# Designing a nanobody against an archaeal transcription elongation factor

The site on this transcription elongation factor from Candidatus Verstraetearchaeota posed a mixed chemical problem. A helical stretch interleaved acidic and basic side chains with hydrophobic ones, beside a strand and cysteine-bearing loops. A binder had to cover the nonpolar patches without stranding their charged neighbours.

Target sequence: MGGRKRRKIIKKPPKRLPTVFACPNCGNKSISIDVKKEEGRALVRCGVCGIKAEVQISPIEDAVDAYGKFIDDYYHERKLIVAQAGS

Starting nanobody: QVQLQESGGGLVQAGGSLRLSCAASGSTDFIFAEGWYRQAPGKEREFVAGILGYINTFYADSVKGRFTISRDNDTVYLQMNSLKPEDTAVYYCAASTPTSGYYGSYKYYWGQGTQVTVSS

Backbone model:
Amino acid sequence: MGGRKRRKIIKKPPKRLPTVFACPNCGNKSISIDVKKEEGRALVRCGVCGIKAEVQISPIEDAVDAYGKFIDDYYHERKLIVAQAGS
Amino acid sequence: QVQLQESGGGLVQAGGSLRLSCAASGSTDFIFAEGWYRQAPGKEREFVAGILGYINTFYADSVKGRFTISRDNDTVYLQMNSLKPEDTAVYYCAASTPTSGYYGSYKYYWGQGTQVTVSS
């Protein structure tokens, strides 16, 4: 008779760690990305150093695409600031 | 969408100190970089200091060692020490918001300015 309690092994997959992105401003793995597909944008923020930005995304794009655009924006702006400081 | 308001300007004797504040309001989720510029009468507006997030700071050579930019949430500060008469100017807070996906287009926001006068 199979009356003993059978443990149903429903291992939740290990909690998927959020995809963690390196922050180009401080170097910590602390970039979070809030993808707002209905609005065609993503909000990017570093939880450590406070840098933040908005990037535009298409319906087929995700957090990785938003991260790449953020990186391009960051280095472009950093170049502008460095040029101004050298004057 | 972003409004910047400076405060803390005034009259101070040479060698003195002032602390400027810049409060940002509106759609501040977009603010990428913030900074201070100044314009003396008859001169072009010049860069003073900039900050990316809370930690990466940039200064014009004329103010290095005397001025410190910092940020606390949506308020940016400029601590000005060892002030000189040549620091006399209207000081403007600025913020940039990237409009990425459009090849690095940026929108810049400016405050109305606060007067700093350093007497000898």
């Amino acid at each position: 008779m199979g009356g003993r309690k059978r443990r149903k092994i429903i291992k939740k997959p290990p909690k998927r760690l959020p995809t963690v992105f390196a922050c180009p401003n401080c170097g910590n793995k602390s970039i979070s990305i809030d993808v707002k597909k209905e609005e065609g944008r993503a909000l990017v923020r570093c939880g450590v150093c406070g840098i933040k930005a908005e990037v535009q995304i298409s319906p087929i794009e995700d957090a990785v695409d938003a991260y790449g655009k953020f990186i391009d924006d960051y280095y472009h702006e950093r170049k502008l600031i460095v040029a101004q400081a050298g004057s | 969408q972003v409004q910047l308001q400076e405060s803390g300007g005034g009259l101070v004797q040479a060698g003195g100190s002032l602390r400027l504040s810049c409060a940002a309001s509106g759609s501040t989720d977009f603010i990428f970089a913030e900074g201070w510029y100044r314009q003396a009468p008859g001169k072009e507006r010049e860069f003073v200091a900039g900050i990316l997030g809370y930690i990466n700071t940039f200064y014009a050579d004329s103010v290095k060692g005397r001025f410190t930019i910092s940020r606390d949430n949506d308020t940016v500060y400029l601590q000005m020490n060892s002030l000189k008469p040549e620091d006399t100017a209207v000081y403007y807070c600025a913020a940039s918001t990237p409009t990425s996906g459009y090849y690095g287009s940026y929108k810049y926001y400016w405050g109305q300015g606060t007067q700093v006068t350093v007497s000898s």

All structures and binding outcomes here were computed rather than measured. Residues are numbered sequentially along each chain, not by an antibody scheme. Every substitution was made in the binder, on the best design so far, called the working design.

## Glycine 53 to valine, tyrosine 108 to serine

Gly53 in CDR2 lay lightly against target Asn25 and Cys49 through Ile51, while Tyr108 in CDR3 grazed target Glu77 and Leu80. With both substitutions applied, predicted binding weakened sharply. No reliable pose emerged. Valine may have crowded a turn suited to glycine, though losing the tyrosine could also have mattered.

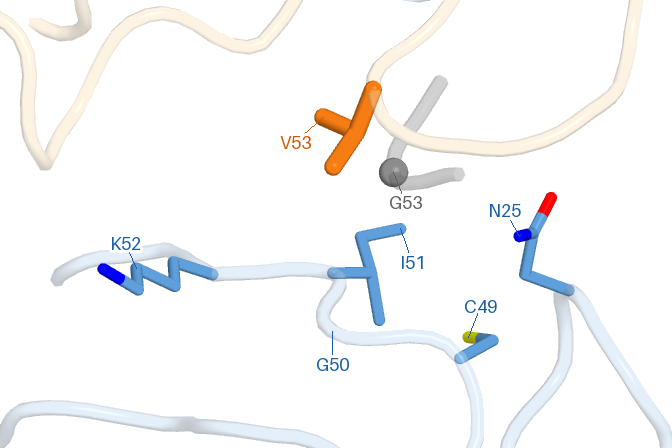
Glycine 53 to valine near target Asn25, Cys49 and Ile51, with the old side chain gray, the new one orange and target residues blue. Dashes in these pictures mark polar contacts in a single prediction; only those that persist from model to model count as bonds in the text.

## Leucine 52 to isoleucine, serine 100 to lysine

Leu52 in CDR2 nestled against target Tyr74, Arg78 and Ile81, its backbone hydrogen-bonded to target Asn25. Ser100 in CDR3 hydrogen-bonded to target Asp73. This variant's predicted affinity fell steeply, and the complex could not be modelled with confidence. Isoleucine branches closer to the backbone and may have fitted poorly, but the lysine was an equally open suspect.

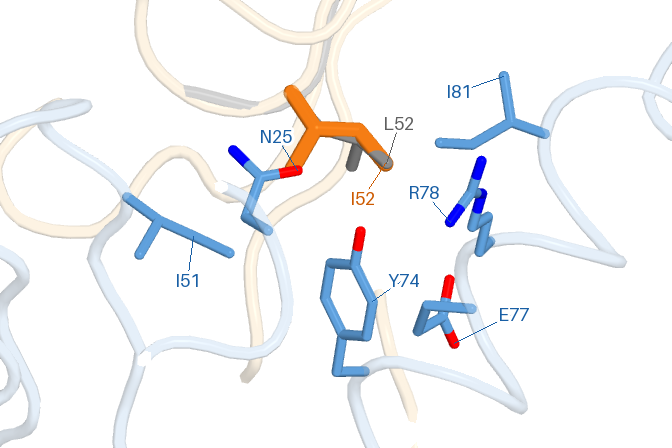
Leucine 52 to isoleucine among target Asn25, Tyr74, Arg78 and Ile81.

## Tyrosine 54 to asparagine, tyrosine 106 to serine

Tyr54 in CDR2 shared a backbone hydrogen bond with target Cys49 and rested on it and Gly50. Tyr106 in CDR3 lay over target His76 and Glu77, bonding to the Asp73 backbone. The binder ended up with better predicted binding, and this became the working design.

Asn54 kept the Cys49 contacts, Ser106 hydrogen-bonded to target Glu77, and Ser100 gained packing on target Lys69. Smaller polar residues may have let the loops settle more comfortably, although neither substitution was tested alone.

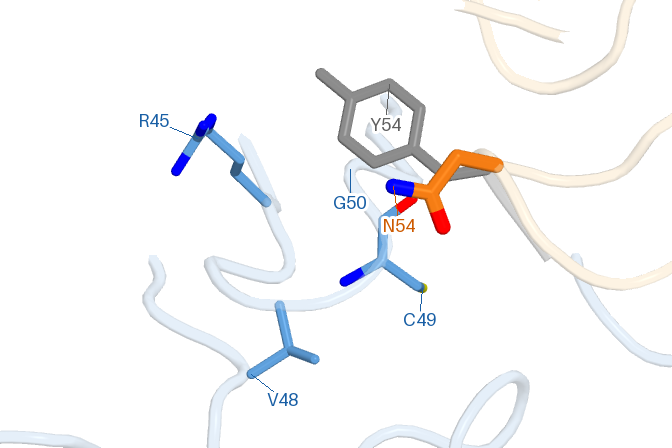
Tyrosine 54 to asparagine beside target Val48, Cys49 and Gly50.

## Aspartate 29 to asparagine, leucine 52 to tryptophan

Asp29 in CDR1 only skimmed target Leu43, Lys52 and Ala53, whereas Leu52 sat against the target helix. With this pair, contact with the target was expected to weaken greatly. No dependable pose was found. Tryptophan was plausibly too large, and asparagine also removed a negative charge near the target lysine.

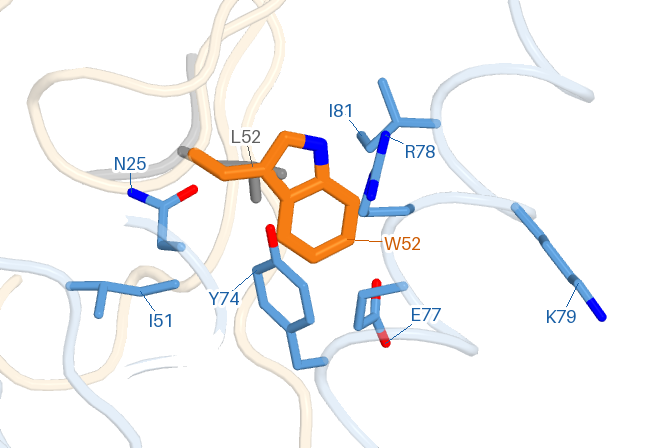
Leucine 52 to tryptophan among target Tyr74, Glu77, Arg78 and Ile81.

## Leucine 52 to tyrosine, tyrosine 59 to valine

Leu52 packed against target Tyr74, Arg78 and Ile81, while Tyr59 in CDR2 merely brushed target Ala85. The variant's computed affinity dropped far below the working design's. Its placement was uncertain, leaving no contacts to interpret. A rigid ring at the more engaged position, 52, seemed the likelier cause.

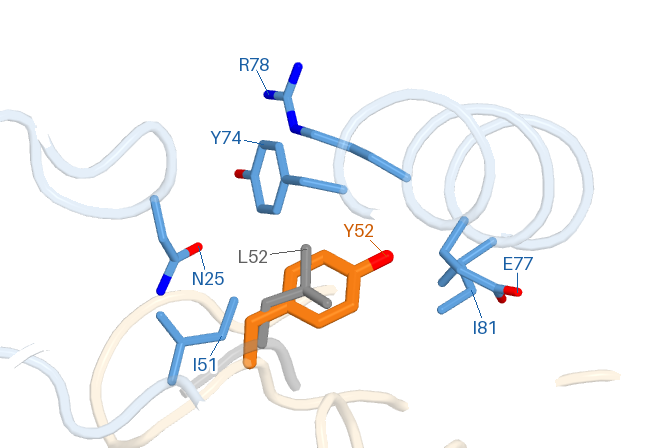
Leucine 52 to tyrosine near target Asn25, Tyr74, Arg78 and Ile81.

## Asparagine 56 to alanine, phenylalanine 58 to tyrosine

In CDR2, Asn56 hydrogen-bonded to both the backbone and side chain of target Asn25, and Phe58 covered target Arg78, Ile81 and Val82. Here the binder was predicted to bind worse. Ala56 hardly reached Asn25, and Tyr58 no longer packed against Arg78. Alanine cannot reproduce an amide's hydrogen bonds, which could account for the decline.

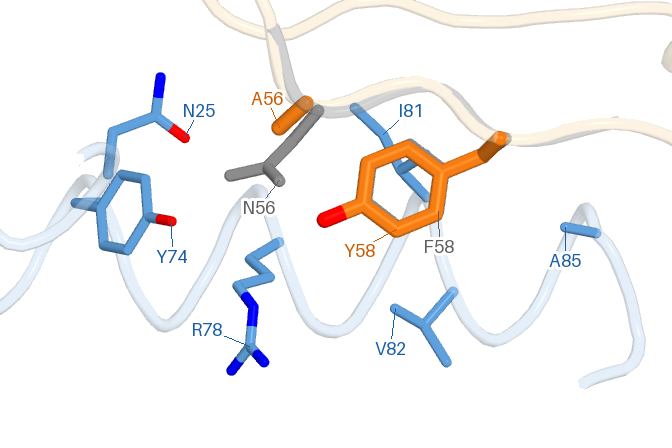
Asparagine 56 to alanine and phenylalanine 58 to tyrosine, with target Asn25, Arg78, Ile81 and Val82.

## Leucine 52 to histidine, tyrosine 108 to arginine

Leu52 provided nonpolar contact with the target helix, and Tyr108, in the working design, hydrogen-bonded to target Glu77. Once both were replaced, modelled binding weakened markedly.

His52 kept leucine's partners and reached Glu77, with which Arg108 formed a salt bridge. However, binder Thr28 lost its backbone bond to target Lys52, and binder Phe32 left target Ala53 and Phe70. A polar ring at 52 may have shifted the fit at a cost that new charge pairs could not repay.

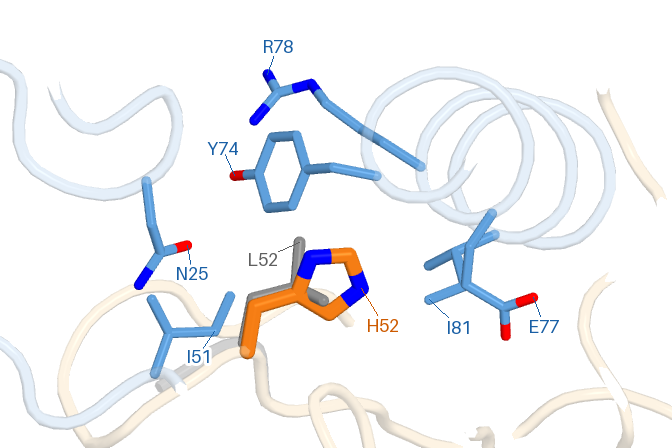
Leucine 52 to histidine among target Tyr74, Glu77, Arg78 and Ile81.

## Phenylalanine 32 to tyrosine, serine 96 to asparagine

Phe32 in CDR1 spanned the target's strand and helix, touching Ile51, Ala53, Phe70, Asp73, Tyr74 and Glu77. Ser96 in CDR3 hydrogen-bonded to that glutamate. Predicted affinity decreased substantially.

Asn96 retained the bond. Tyr32 bonded to the target's Asp73 backbone and touched its Lys52, but lost Ala53, Phe70 and Tyr74. The added hydroxyl may have forced the ring away from its nonpolar seat.

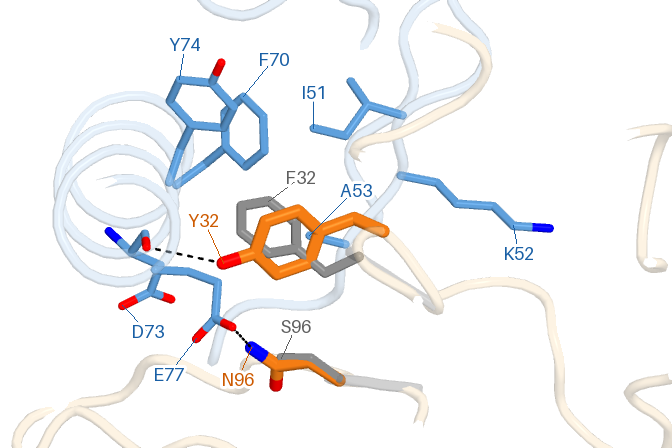
Phenylalanine 32 to tyrosine and serine 96 to asparagine, with target Ile51, Phe70, Asp73 and Glu77.

## Phenylalanine 32 to tyrosine, leucine 52 to glutamine

Phe32 and Leu52 both leaned on target Tyr74, with target Ile51 and Ile81 respectively among their other partners. The binder came out far worse in predicted binding and had no convincing pose. Both substitutions brought polar groups into a hydrophobic region, so either could have been responsible.

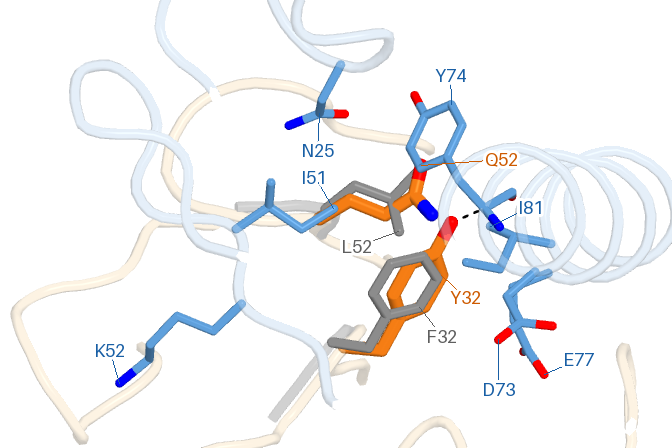
Phenylalanine 32 to tyrosine and leucine 52 to glutamine, near target Ile51, Tyr74 and Ile81.

## Leucine 52 to arginine, asparagine 54 to aspartate

Leu52 lay against the target helix at Arg78, and Asn54 held the backbone of target Cys49. When both became charged, the expected interaction weakened severely. No trustworthy complex resulted. Arginine would have placed positive charge beside the target's own arginine, and aspartate may have sat poorly near backbone carbonyls.

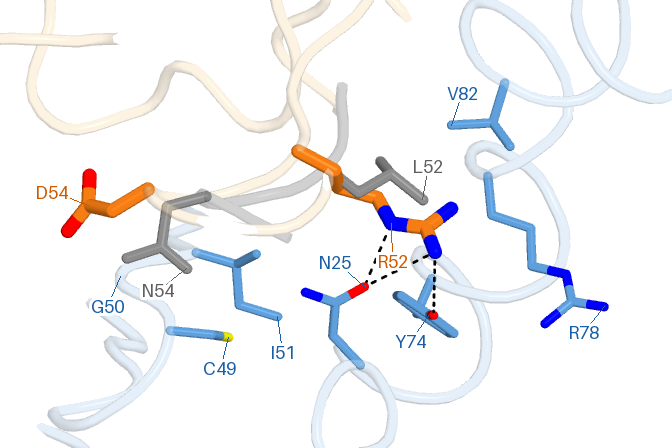
Leucine 52 to arginine and asparagine 54 to aspartate, near target Cys49, Tyr74 and Arg78.

## Asparagine 54 to arginine, phenylalanine 58 to histidine

Asn54 contacted target Cys49, while Phe58 lay across target Arg78, Ile81 and Val82. This variant's computed affinity decreased. Arg54 preserved the Cys49 contacts and added a bond to the target's Val48 backbone, but His58 kept only Ile81. Poorer coverage of the helix probably outweighed the new bond.

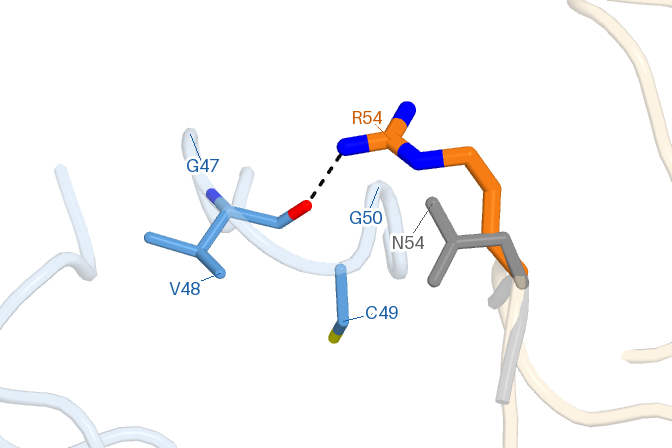
Asparagine 54 to arginine beside target Gly47, Val48 and Cys49.

## Phenylalanine 30 to tyrosine, asparagine 54 to serine

Phe30 in CDR1 rested on target Glu54, and binder Asn54 on target Cys49. The modelled binder ended up binding worse. Tyr30 still touched the glutamate. Ser54 kept the backbone bond to Cys49 and traded packing for another hydrogen bond, while Ser100 slipped off target Lys69. These small shifts did not clearly explain the result.

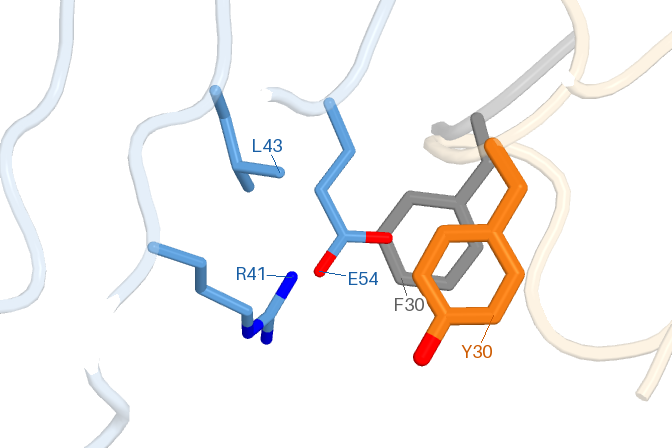
Phenylalanine 30 to tyrosine near target Arg41, Leu43 and Glu54.

## Asparagine 54 to isoleucine, serine 106 to tyrosine

Asn54 adjoined target Cys49, and Ser106 hydrogen-bonded to target Glu77. With isoleucine and the original tyrosine in their places, binding was predicted to weaken greatly. Ile54 maintained the Cys49 contacts, whereas Tyr106 engaged target His76 instead of Glu77. This was consistent with a preference for serine at 106, though isoleucine may have contributed.

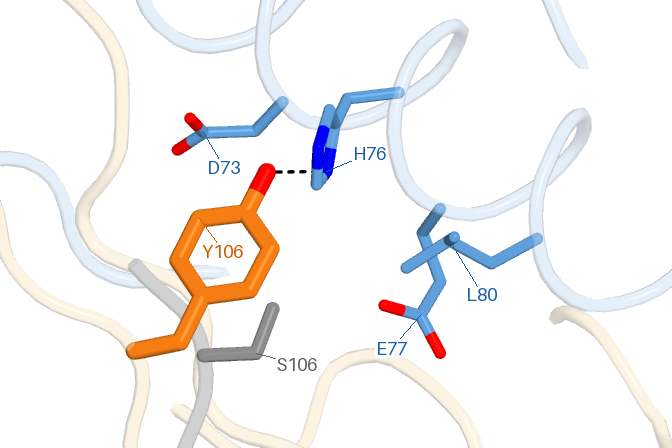
Serine 106 to tyrosine near target Asp73, His76, Glu77 and Leu80.

## Aspartate 29 to tyrosine, serine 100 to arginine

Asp29 was only loosely engaged near target Lys52. Ser100 touched target Val55 and Lys69 and hydrogen-bonded with target Gln56 and Asp73. Predicted affinity was maintained, and the working design stayed unchanged. Tyr29 reached target Leu43, while Arg100 lay along Gln56 and Lys69 without the hydrogen bonds. New packing may have balanced the losses.

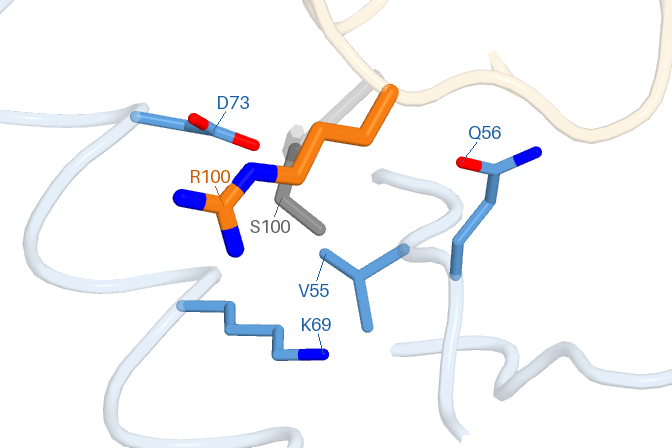
Serine 100 to arginine among target Val55, Gln56, Lys69 and Asp73.

## Aspartate 29 to glutamate, phenylalanine 58 to methionine

Asp29 made glancing contact with the target strand, and Phe58 covered target Arg78, Ile81 and Val82. The binder emerged with much poorer predicted binding and no settled pose. Since position 29 had accommodated tyrosine, the likelier problem was exchanging a flat ring for flexible methionine.

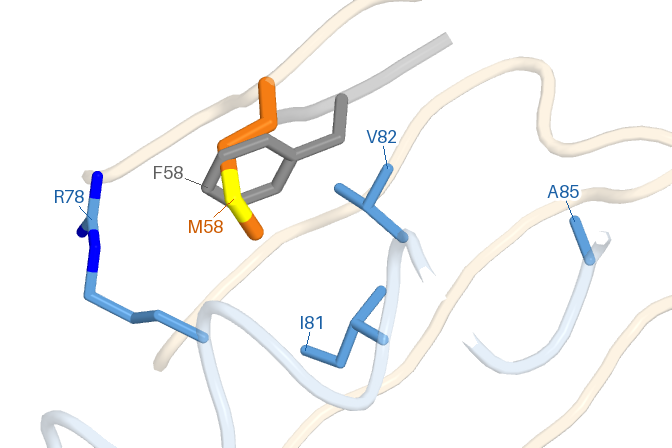
Phenylalanine 58 to methionine against target Arg78, Ile81, Val82 and Ala85.

## Aspartate 29 to tyrosine, serine 96 to alanine

Asp29 hovered near target Leu43 and Lys52, while Ser96 hydrogen-bonded to target Glu77. After these substitutions, binding was expected to persist about unchanged, and neither was carried forward. Tyr29 found no steady partner and Ala96 scarcely met Glu77. The serine's bond appeared dispensable, perhaps offset by new backbone bonds from binder Phe32 and Gly104 to target Lys52 and His76.

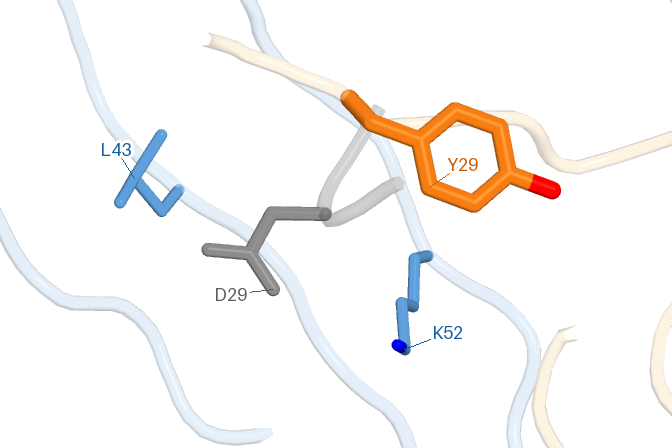
Aspartate 29 to tyrosine near target Leu43 and Lys52.

## Phenylalanine 58 to tyrosine, tyrosine 59 to proline

Phe58 sat on target Arg78, Ile81 and Val82, with Tyr59 just reaching target Ala85. Computed affinity held roughly level, so the working design was retained. Tyr58 kept the hydrophobic contacts and hydrogen-bonded to Arg78, while Pro59 remained peripheral. This tolerance suggested that the earlier decline with Tyr58 came mainly from losing Asn56.

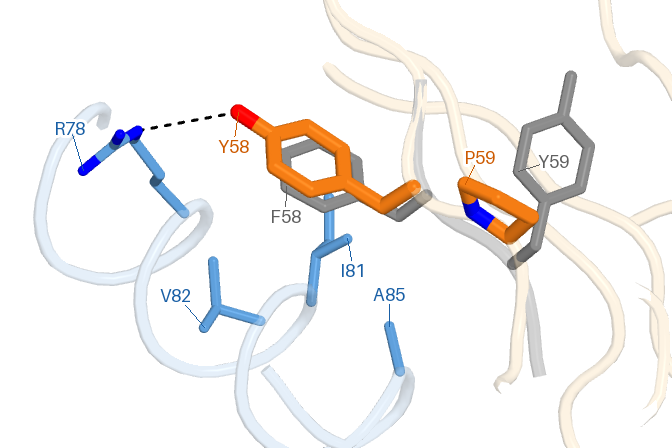
Phenylalanine 58 to tyrosine and tyrosine 59 to proline, with target Arg78, Ile81, Val82 and Ala85.

## Phenylalanine 30 to serine, phenylalanine 32 to leucine

Phe30 lay on target Glu54, and Phe32 bridged the target's strand and helix from Ile51 to Glu77. The binder ended up with far better predicted binding, making this the working design.

Ser30 still met the glutamate, and Leu32 kept only target Ile51, Asp73 and Glu77. Meanwhile, binder Asp29 formed a salt bridge with target Lys52, Leu52 reached target Ile51, and framework Phe47 reached target Ile81. Shedding bulk may have let the nanobody seat more closely, but the two effects could not be separated.

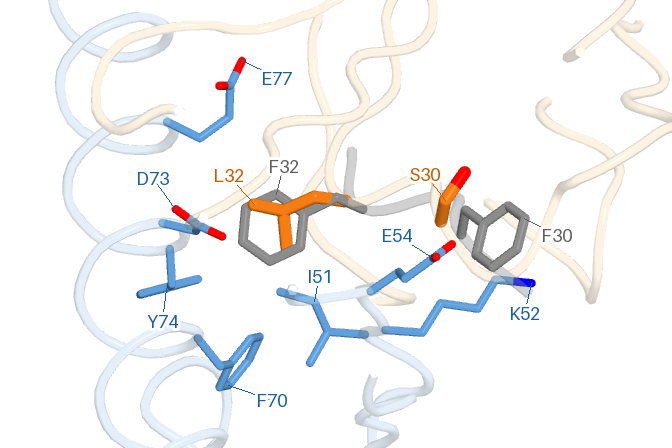
Phenylalanine 30 to serine and phenylalanine 32 to leucine, with target Ile51, Lys52, Glu54, Asp73 and Glu77.

## The final design and what the predictions favored

The best design carried phenylalanine 30 to serine, phenylalanine 32 to leucine, tyrosine 54 to asparagine and tyrosine 106 to serine. It had a confidently modelled interface and was predicted to bind far better than the start.

Final nanobody: QVQLQESGGGLVQAGGSLRLSCAASGSTDSILAEGWYRQAPGKEREFVAGILGNINTFYADSVKGRFTISRDNDTVYLQMNSLKPEDTAVYYCAASTPTSGYYGSSKYYWGQGTQVTVSS

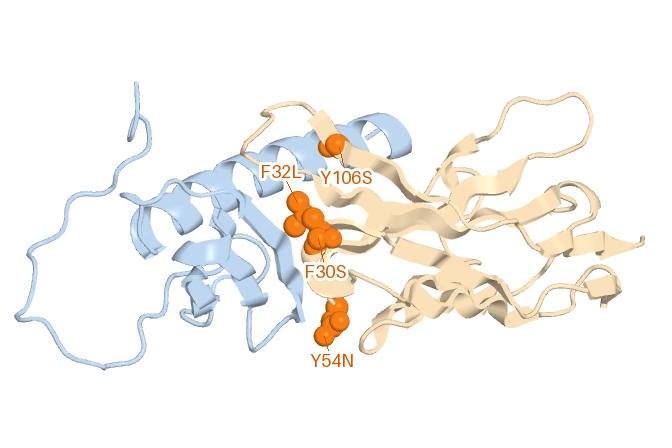
The whole final complex, with the target pale blue, the binder pale orange and side chains differing from the start as orange spheres.

The predictions favored a compact nonpolar centre, with binder Leu32 and Leu52 around target Ile51 and the adjoining helix. Every design replacing Leu52 fared far worse, although each carried a second substitution. Position 58 suited phenylalanine or tyrosine over target Ile81 and Val82, with framework Tyr37 and Phe47 continuing the interface to target Gln84.

Around that centre, the models favored small polar residues: binder Ser30 by target Glu54, Asn54 at target Cys49, Asn56 bonded to target Asn25, and Ser106 at target Glu77. Binder Asp29 and Asp74 paired with target Lys52, though positions 29, 59, 96 and 100 each tolerated some change.

The predictions argued against bulk or polarity at binder position 52, tyrosine at 32, histidine or methionine at 58 and, more tentatively, replacing Gly53. Added hydrogen bonds and salt bridges did not rescue designs whose hydrophobic packing had been disturbed.